# Substitutions in a minibinder against a DUF4468 domain protein

The binder covered the edge and one face of a β-sheet in the DUF4468 domain-containing protein from Thermocrinis, along with part of a neighboring helix. This surface offered exposed backbone for strand pairing and hydrophobic patches bordered by charged residues. All complexes described here were modeled, and all binding outcomes were predicted from them rather than measured.

Target sequence: MESKAILKGLILGLVLFQTAIGGEVCLSELKNPYPDDYLDYALRRTVERAFLQAGERLRCGEGSEKVTVEVLEYKDIPTGLSPFQRVNSYNLFLSFELKTQSKSYKYSVAVPYFLPSWGQGDLPKRSALEDALGIIYPRLIEDLIRR

Starting 65-residue minibinder: QEERYRSYVVLPSGVENDDGSEEEELEIIYQPYNDGDDDDGVFTEEEARANAEQAAAYLLAMRRQ

Co-folded model of the target and the binder:
């Protein structure tokens, strides 16, 4: 009975199949020249989740693939005025670059947002940023899978 | 009853290697308004197109710098 030899063959086969599973990635640097801590948080979250969704693991250490993100453009540009000449709409522009060891990717997106008649805080801009990242997210996943 | 839109302009990654000179792909997305609660932040189809074209021109110009 050669059950040990058969089991060793099966284990080797399983190990070979496991080499097709994604590796380990570390987002080692996020460069953001714009003074917006929420952008740092939201962009890091989006990129890290995209790697996870692409089948990779997040780990910083020896043997991990070091990747970096750089914000290239983050600004809102007025697009409309209310009847009282107050700016009531913008386009939010976001551009960033993801550098991996094999390839660099650039993403740019523009998302409109509007200010309500009352209330001003950051909510409309933050919502627009989340919309922008939500649009990029599936495309980022696809690019990461294909790399 | 008029259909309303959000418009989005995306330049997804189409850039190859650093020495490759490939044109970036431009994608314009018109997302139908799915009855959010107010009229702020929505366009007619013509407004969405005009906004997207202006934003696309801006993004392409910024990348060429």
């Amino acid at each position: 009975m050669e059950s040990k030899a058969i089991l060793k063959g099966l284990i080797l086969g399983l190990v070979l199949f496991q080499t097709a599973i994604g590796g380990e990635v570390c987002l080692s640097e996020l460069k953001n020249p714009y003074p917006d801590d929420y952008l740092d948080y939201a962009l890091r979250r989006t990129v890290e989740r995209a790697f996870l969704q692409a089948g990779e693991r997040l780990r910083c250490g020896e043997g991990s693939e070091k990747v970096t993100v750089e914000v290239l453009e983050y600004k809102d540009i007025p697009t409309g005025l209310s009847p009282f000449q107050r700016v009531n709409s913008y386009n939010l522009f976001l551009s960033f670059e993801l550098k991996t060891q094999s390839k660099s990717y650039k993403y740019s997106v523009a998302v409109p947002y509007f200010l309500p008649s009352w209330g001003q805080g950051d909510l409309p801009k933050r919502s627009a940023l989340e919309d922008a990242l939500g649009i990029i997210y599936p495309r980022l996943i696809e690019d990461l899978i294909r790399r | 009853q008029e259909e309303r839109y959000r418009s989005y302009v995306v330049l997804p990654s189409g850039v190859e290697n650093d020495d490759g000179s490939e044109e970036e792909e431009l994608e314009i997305i018109y997302q139908p308004y799915n009855d959010g609660d107010d009229d702020d932040g929505v366009f007619t189809e013509e407004e969405a197109r005009a906004n997207a074209e202006q934003a696309a021109a801006y993004l392409l110009a910024m990348r060429r710098q």

In the starting model, the binder's first strand ran along the target's edge strand, with backbone hydrogen bonds from binder V9, L11 and S13 to target A110, S108 and K106, respectively. Binder Y8 and V10 lay against target I135, and binder E27 formed a salt bridge with target R139. The binder's helix placed A55, Y58 and L59 around target F93.

## P12L+D38P

P12L+D38P came out far behind the starting design in the prediction. Binder P12, in the first strand, had only grazed target K106, and D38, in a loop, had made no stable contact. The variant could not be placed reliably on the target, and these sparse contacts did not explain the loss.

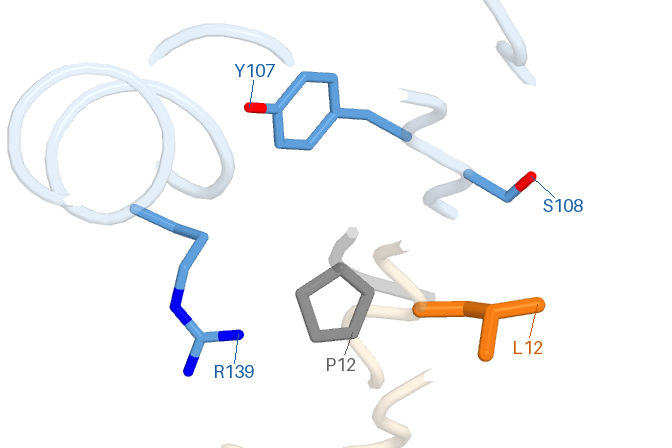
P12L near target Y107, S108 and R139, with the old side chain in gray, the new one in orange and target residues in blue. Dashes in these pictures mark polar contacts in a single prediction; some don't hold up in repeat predictions, and the text doesn't count them.

## Y8S+A55G

Y8S+A55G was expected to reduce affinity. Binder Y8 had rested on target V111 and I135, and A55, in the helix, on target F93. No dependable binding mode emerged for the variant. Both substitutions removed nonpolar surface, and glycine also tends to destabilize helices, so either could have been responsible.

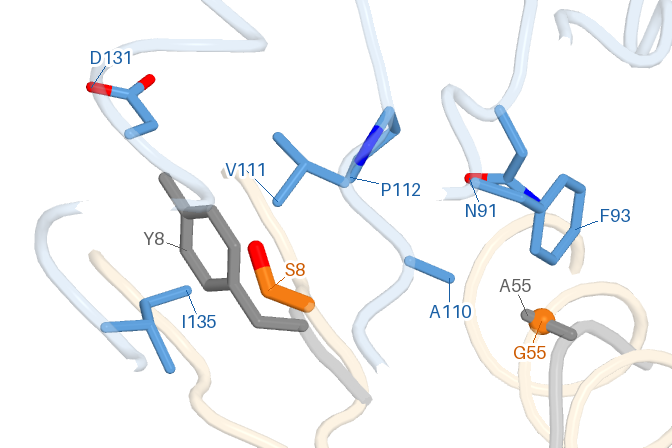
Y8S+A55G with target F93, V111 and I135 among the surrounding residues.

## Q31R

Q31R was predicted to be neutral and was not kept. Q31, in the binder's second strand, had no lasting contact with the target, and the arginine only brushed target I135, which offered its charge no partner. Binder M62 gained contact with target E73 without evident benefit.

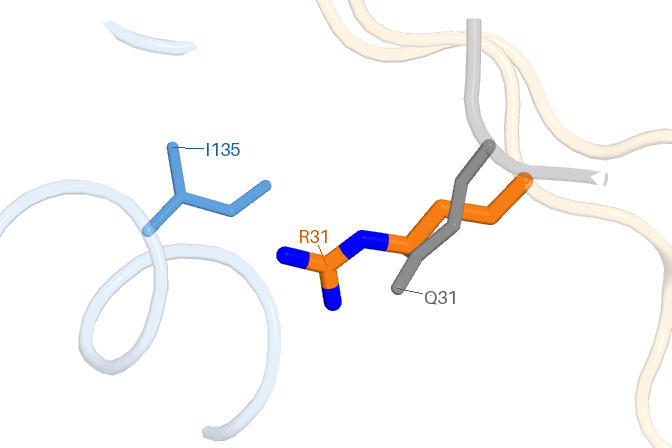
Q31R beside target I135.

## V15S+A55L

V15S+A55L was predicted to be strongly deleterious. Binder V15 had lightly touched target K103 and S104, while A55 had sat directly against target F93. The variant's placement was uncertain. Leucine may have been too bulky for the gap between helix and sheet, although serine's lower preference for strands could also have contributed.

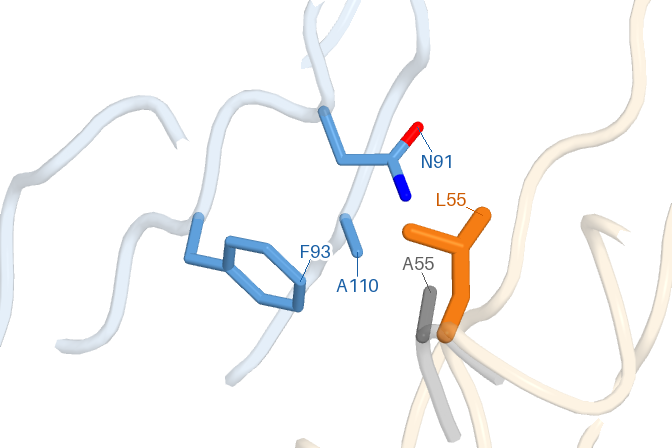
A55L with target N91, F93 and A110.

## N51H+A55I

The prediction put N51H+A55I behind the starting design. Both positions lay in the binder's helix, where N51 had hydrogen-bonded to target N91 and A55 had met target F93. New contacts could not be assigned with confidence. Histidine may have failed to reproduce the amide's bonding geometry, and β-branched isoleucine may have crowded the sheet.

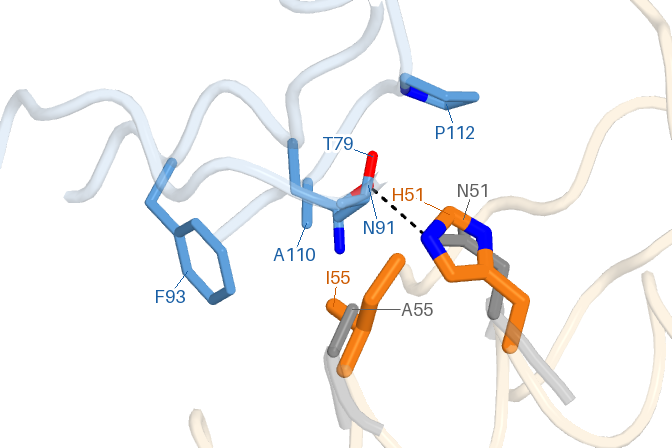
N51H+A55I near target T79, N91 and F93.

## V10E+N17Y

A large reduction in affinity was expected for V10E+N17Y. In the binder's first strand, V10 had packed against target I135, whereas N17 had no consistent partner. The variant gave no trustworthy complex. A carboxylate at a hydrophobic contact was the likelier cause, though the substitutions were not tested separately.

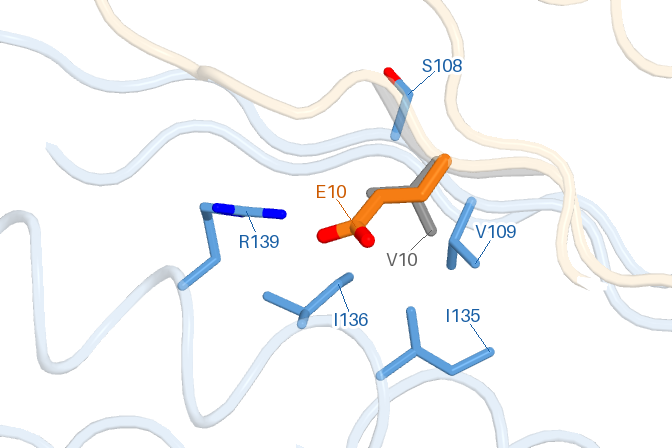
V10E near target V109, I135, I136 and R139.

## A55G+L59M

A55G+L59M came out behind in the prediction. Binder A55 and L59 had both contacted target F93, with L59 also reaching target S108 and V109. The modeling did not settle on a bound arrangement. Losing alanine's methyl group while introducing flexible methionine may have loosened the helix's fit on the sheet.

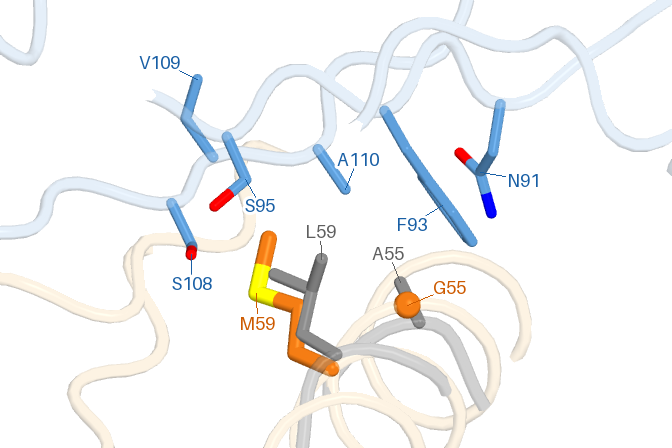
A55G+L59M with target F93, S108, V109 and A110.

## V9Y

V9Y alone was predicted to be deleterious. Binder V9 had paired through its backbone with target A110, and the variant had no well-defined position on the target. Tyrosine can form the same backbone bonds, so its larger ring presumably fitted poorly in this arrangement of the strand.

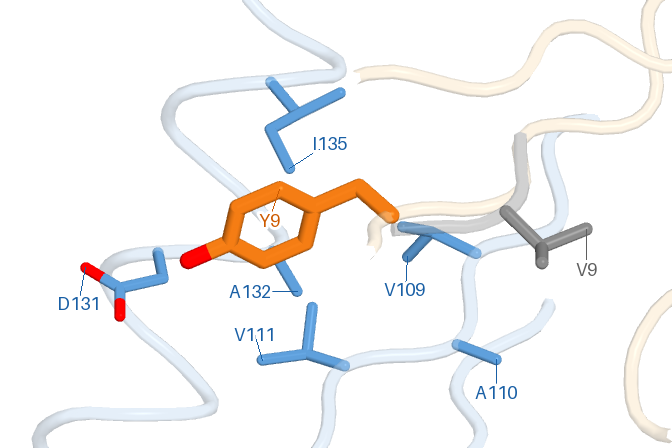
V9Y laid onto the earlier design's pose, near target V109, A110, V111 and I135.

## G41R+L59I

G41R+L59I fell far behind in the prediction, leaving the starting sequence as the best design so far. Binder G41, in a loop, had skimmed target F114, and L59 had covered target F93, S108 and V109. The new contacts remained unresolved. Arginine may have strained the loop, or isoleucine's branching may have disturbed the helix's packing.

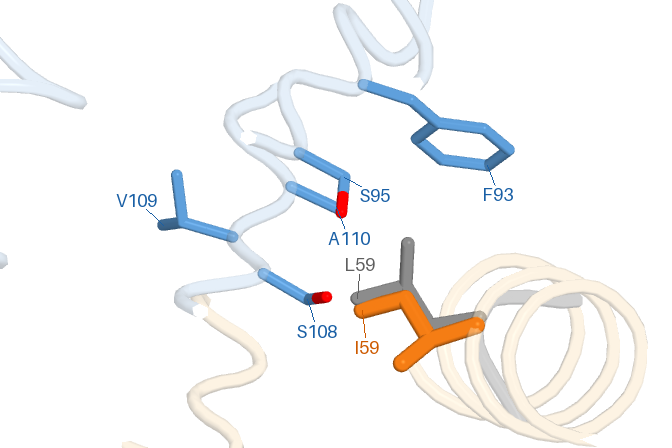
L59I with target F93, S108 and V109.

## P12L+G14V

P12L+G14V was expected to enhance affinity and became the best design so far. Binder P12 had only grazed target K106, and G14 had no steady contact. Now L12 and V14 formed backbone hydrogen bonds with target S108 and K106, respectively. Binder V9 gave up its bond to target A110 and gained packing on V111, while binder Y8 moved from target V111 and I135 to N91 and P112.

These changes indicated that the strand pairing had shifted by one residue. Leucine supplied the backbone NH that proline lacks, and valine favors strands far more than glycine does, which plausibly supported the new register. P12L had fared poorly alongside D38P, so removing the proline did not guarantee a gain.

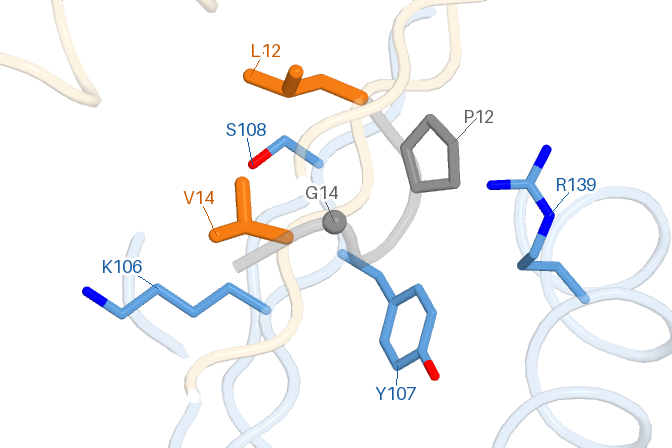
P12L+G14V with target K106, Y107, S108 and R139.

## G41Q

Added to that design, G41Q was predicted to be beneficial and was carried forward. Glycine in this binder loop had made only marginal contact with target F114, whereas glutamine packed against it. The added surface against the aromatic ring probably explained the gain. Arginine had been tried here only with L59I and before the strand shifted, so the two were not directly comparable.

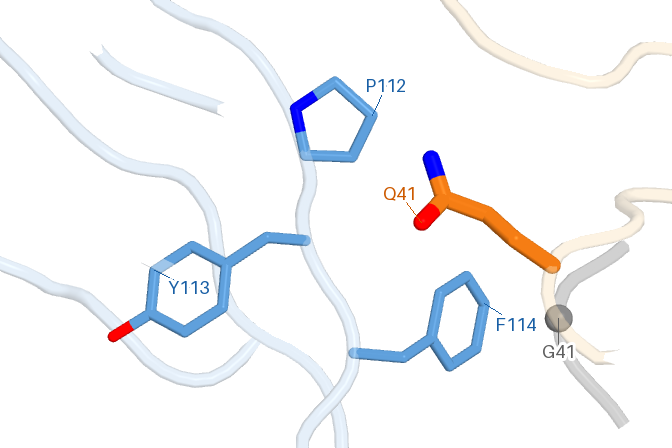
G41Q beside target P112, Y113 and F114.

## V9Y+L59F

V9Y+L59F came out ahead in the prediction, and both substitutions were kept. Binder F59 retained leucine's contacts with target F93, S108 and V109 and added A110. Binder Y9 lay on target I135, where valine had touched both V111 and I135, and binder Y58 lost contact with target I77.

V9Y had been unfavorable in the starting design, but the register shift had apparently turned this side chain toward the target's helix, where a ring may have had more room. The gain could not be assigned to either substitution alone.

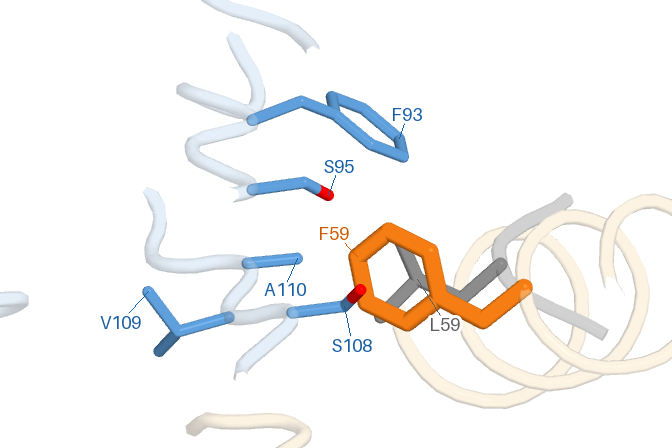
L59F with target F93, S108, V109 and A110.

## E47L

E47L was expected to leave affinity about unchanged and was not adopted. Neither glutamate nor leucine at this position in the binder's helix made a persistent contact with the target, so the added hydrophobic surface apparently had nothing to bury against.

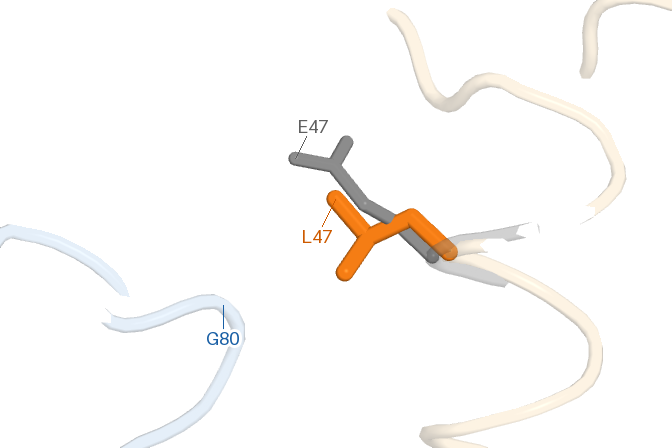
E47L with target G80.

## Y8H+N51H

Y8H+N51H was expected to reduce affinity sharply. Binder Y8 had hydrogen-bonded to target N91 and packed against N91 and P112. Binder N51 had rested on target T79 and made a backbone-mediated hydrogen bond with N91. Only glancing contacts remained, from H8 to target A110 and P112 and from H51 to target T79 and N91. The histidines seemingly lacked the reach or shape to preserve this polar cluster.

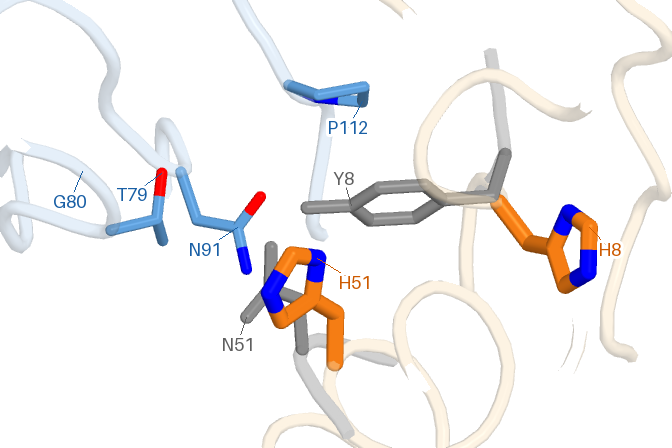
Y8H+N51H with target T79, G80, N91 and P112.

## L12P+A55L

The prediction placed L12P+A55L far behind the best design so far. Binder L12 had paired with the backbone of target S108, and A55 had contacted target F93. No reliable complex was obtained. Proline removed a backbone donor from the middle of the paired strand, and leucine may again have overfilled the space beside F93.

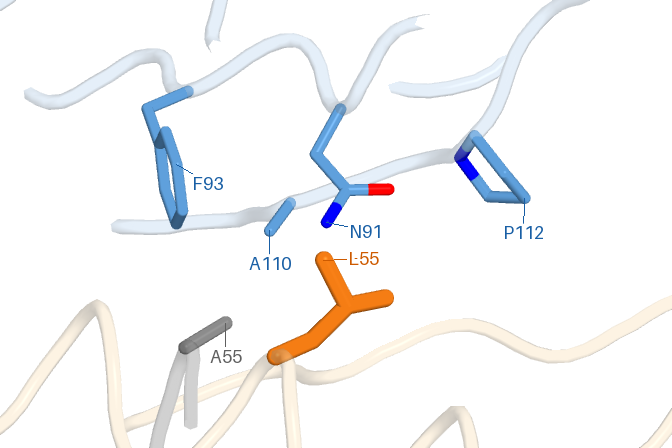
A55L near target N91, F93, A110 and P112.

## L12H+Y58E

L12H+Y58E was predicted to be highly deleterious. Binder Y58 had hydrogen-bonded to target E73 and K75 and packed against both, as well as F93. The variant's binding mode was undetermined, but glutamate would have removed the ring and brought a negative charge near E73. Histidine could in principle have kept L12's backbone bond to target S108, making Y58E the more plausible cause.

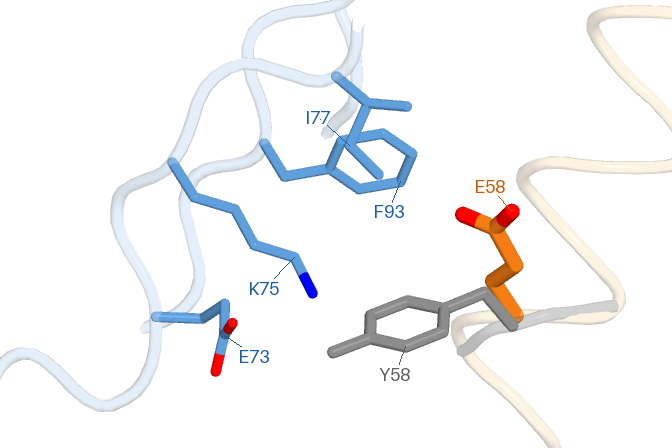
Y58E with target E73, K75, I77 and F93.

## V10A+D18E

V10A+D18E came out far behind in the prediction. Binder V10 had formed a backbone hydrogen bond with target A110, whereas alanine only loosely approached S108, V109 and A110. Binder residue 18 stayed on target S102 with either acidic side chain. Binder Y8 lost its packing on target N91, and new contacts from binder Y9 to target V111 and binder I29 to target I135 did not compensate. Alanine's weaker strand preference may have loosened the pairing.

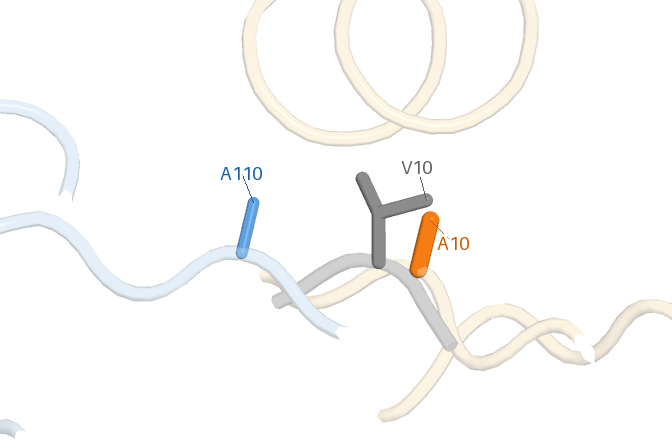
V10A beside target A110.

## D18H+F59V

D18H+F59V was predicted to be neutral and was not retained. Binder V59 kept contact with target F93 and S108 but not V109 or A110, and H18 only skirted target Q101 and S102, where aspartate had packed on S102. Binder Y58 exchanged packing on target K75 for I77. The result suggested that an aromatic ring was not essential at position 59.

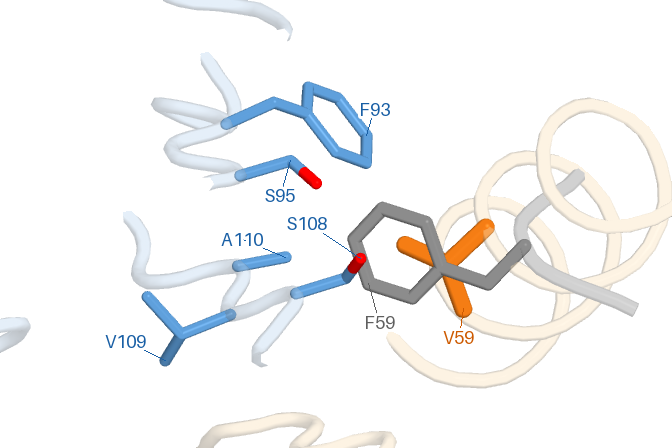
F59V with target F93, S108, V109 and A110.

## E16K+N17R

E16K+N17R came out about level with the best design so far in the prediction and was not kept. Binder residue 16 held its backbone hydrogen bond to target S104 despite the charge reversal, as suits a main-chain interaction. Binder N17 had scarcely touched target S102 and K103, and arginine placed a like charge near K103 without an evident net penalty.

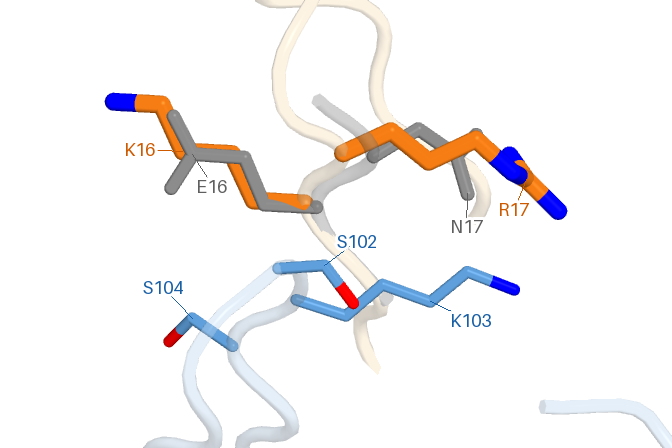
E16K+N17R with target S102, K103 and S104.

## The final design: V9Y+P12L+G14V+G41Q+L59F

The best design overall carried V9Y+P12L+G14V+G41Q+L59F. It came out far ahead of the starting design in the prediction, and its interface was modeled with confidence.

Final sequence: QEERYRSYYVLLSVVENDDGSEEEELEIIYQPYNDGDDDDQVFTEEEARANAEQAAAYFLAMRRQ

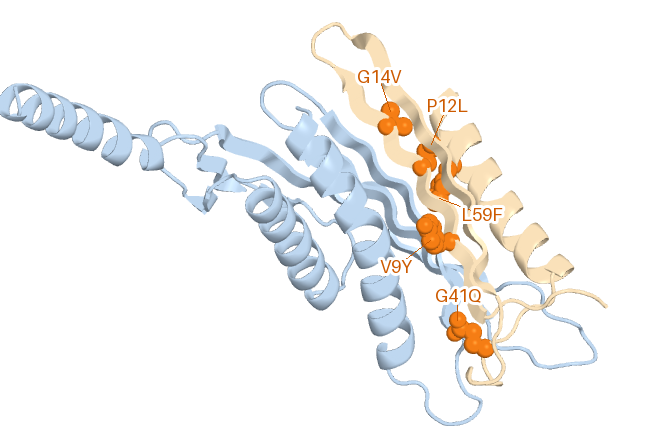
The final complex, with the target in pale blue, the binder in pale orange and side chains that differ from the start as orange spheres.

## What the predictions favored

The predictions favored a continuous binder strand along the target's sheet edge, with V10, L12, V14 and E16 paired to the backbone of target A110, S108, K106 and S104. Strand-compatible residues such as valine and leucine suited its center, while position 16 tolerated either charge. The intervening binder side chains supplied packing: Y9 and L11 on target I135, S13 on Y107 and V15 on Y105. Binder E25 added a salt bridge to target R139.

Around target F93, the favored binder helix had a small alanine at 55, a hydrophobic residue at 59, and a tyrosine at 58 that also bonded to target E73 and K75. Binder Y8 and N51 provided hydrogen bonds at target N91, and glutamine was preferred to glycine at 41, near target F114.

The predictions argued against proline within the paired strand, alanine or glutamate at binder position 10, histidines at 8 and 51, glutamate at 58, and either glycine or bulky side chains at 55. These cautions came from paired substitutions, so each individual effect remained an inference. The contrasting results with V9Y further suggested choosing a strand's side chains only after establishing its register against the target.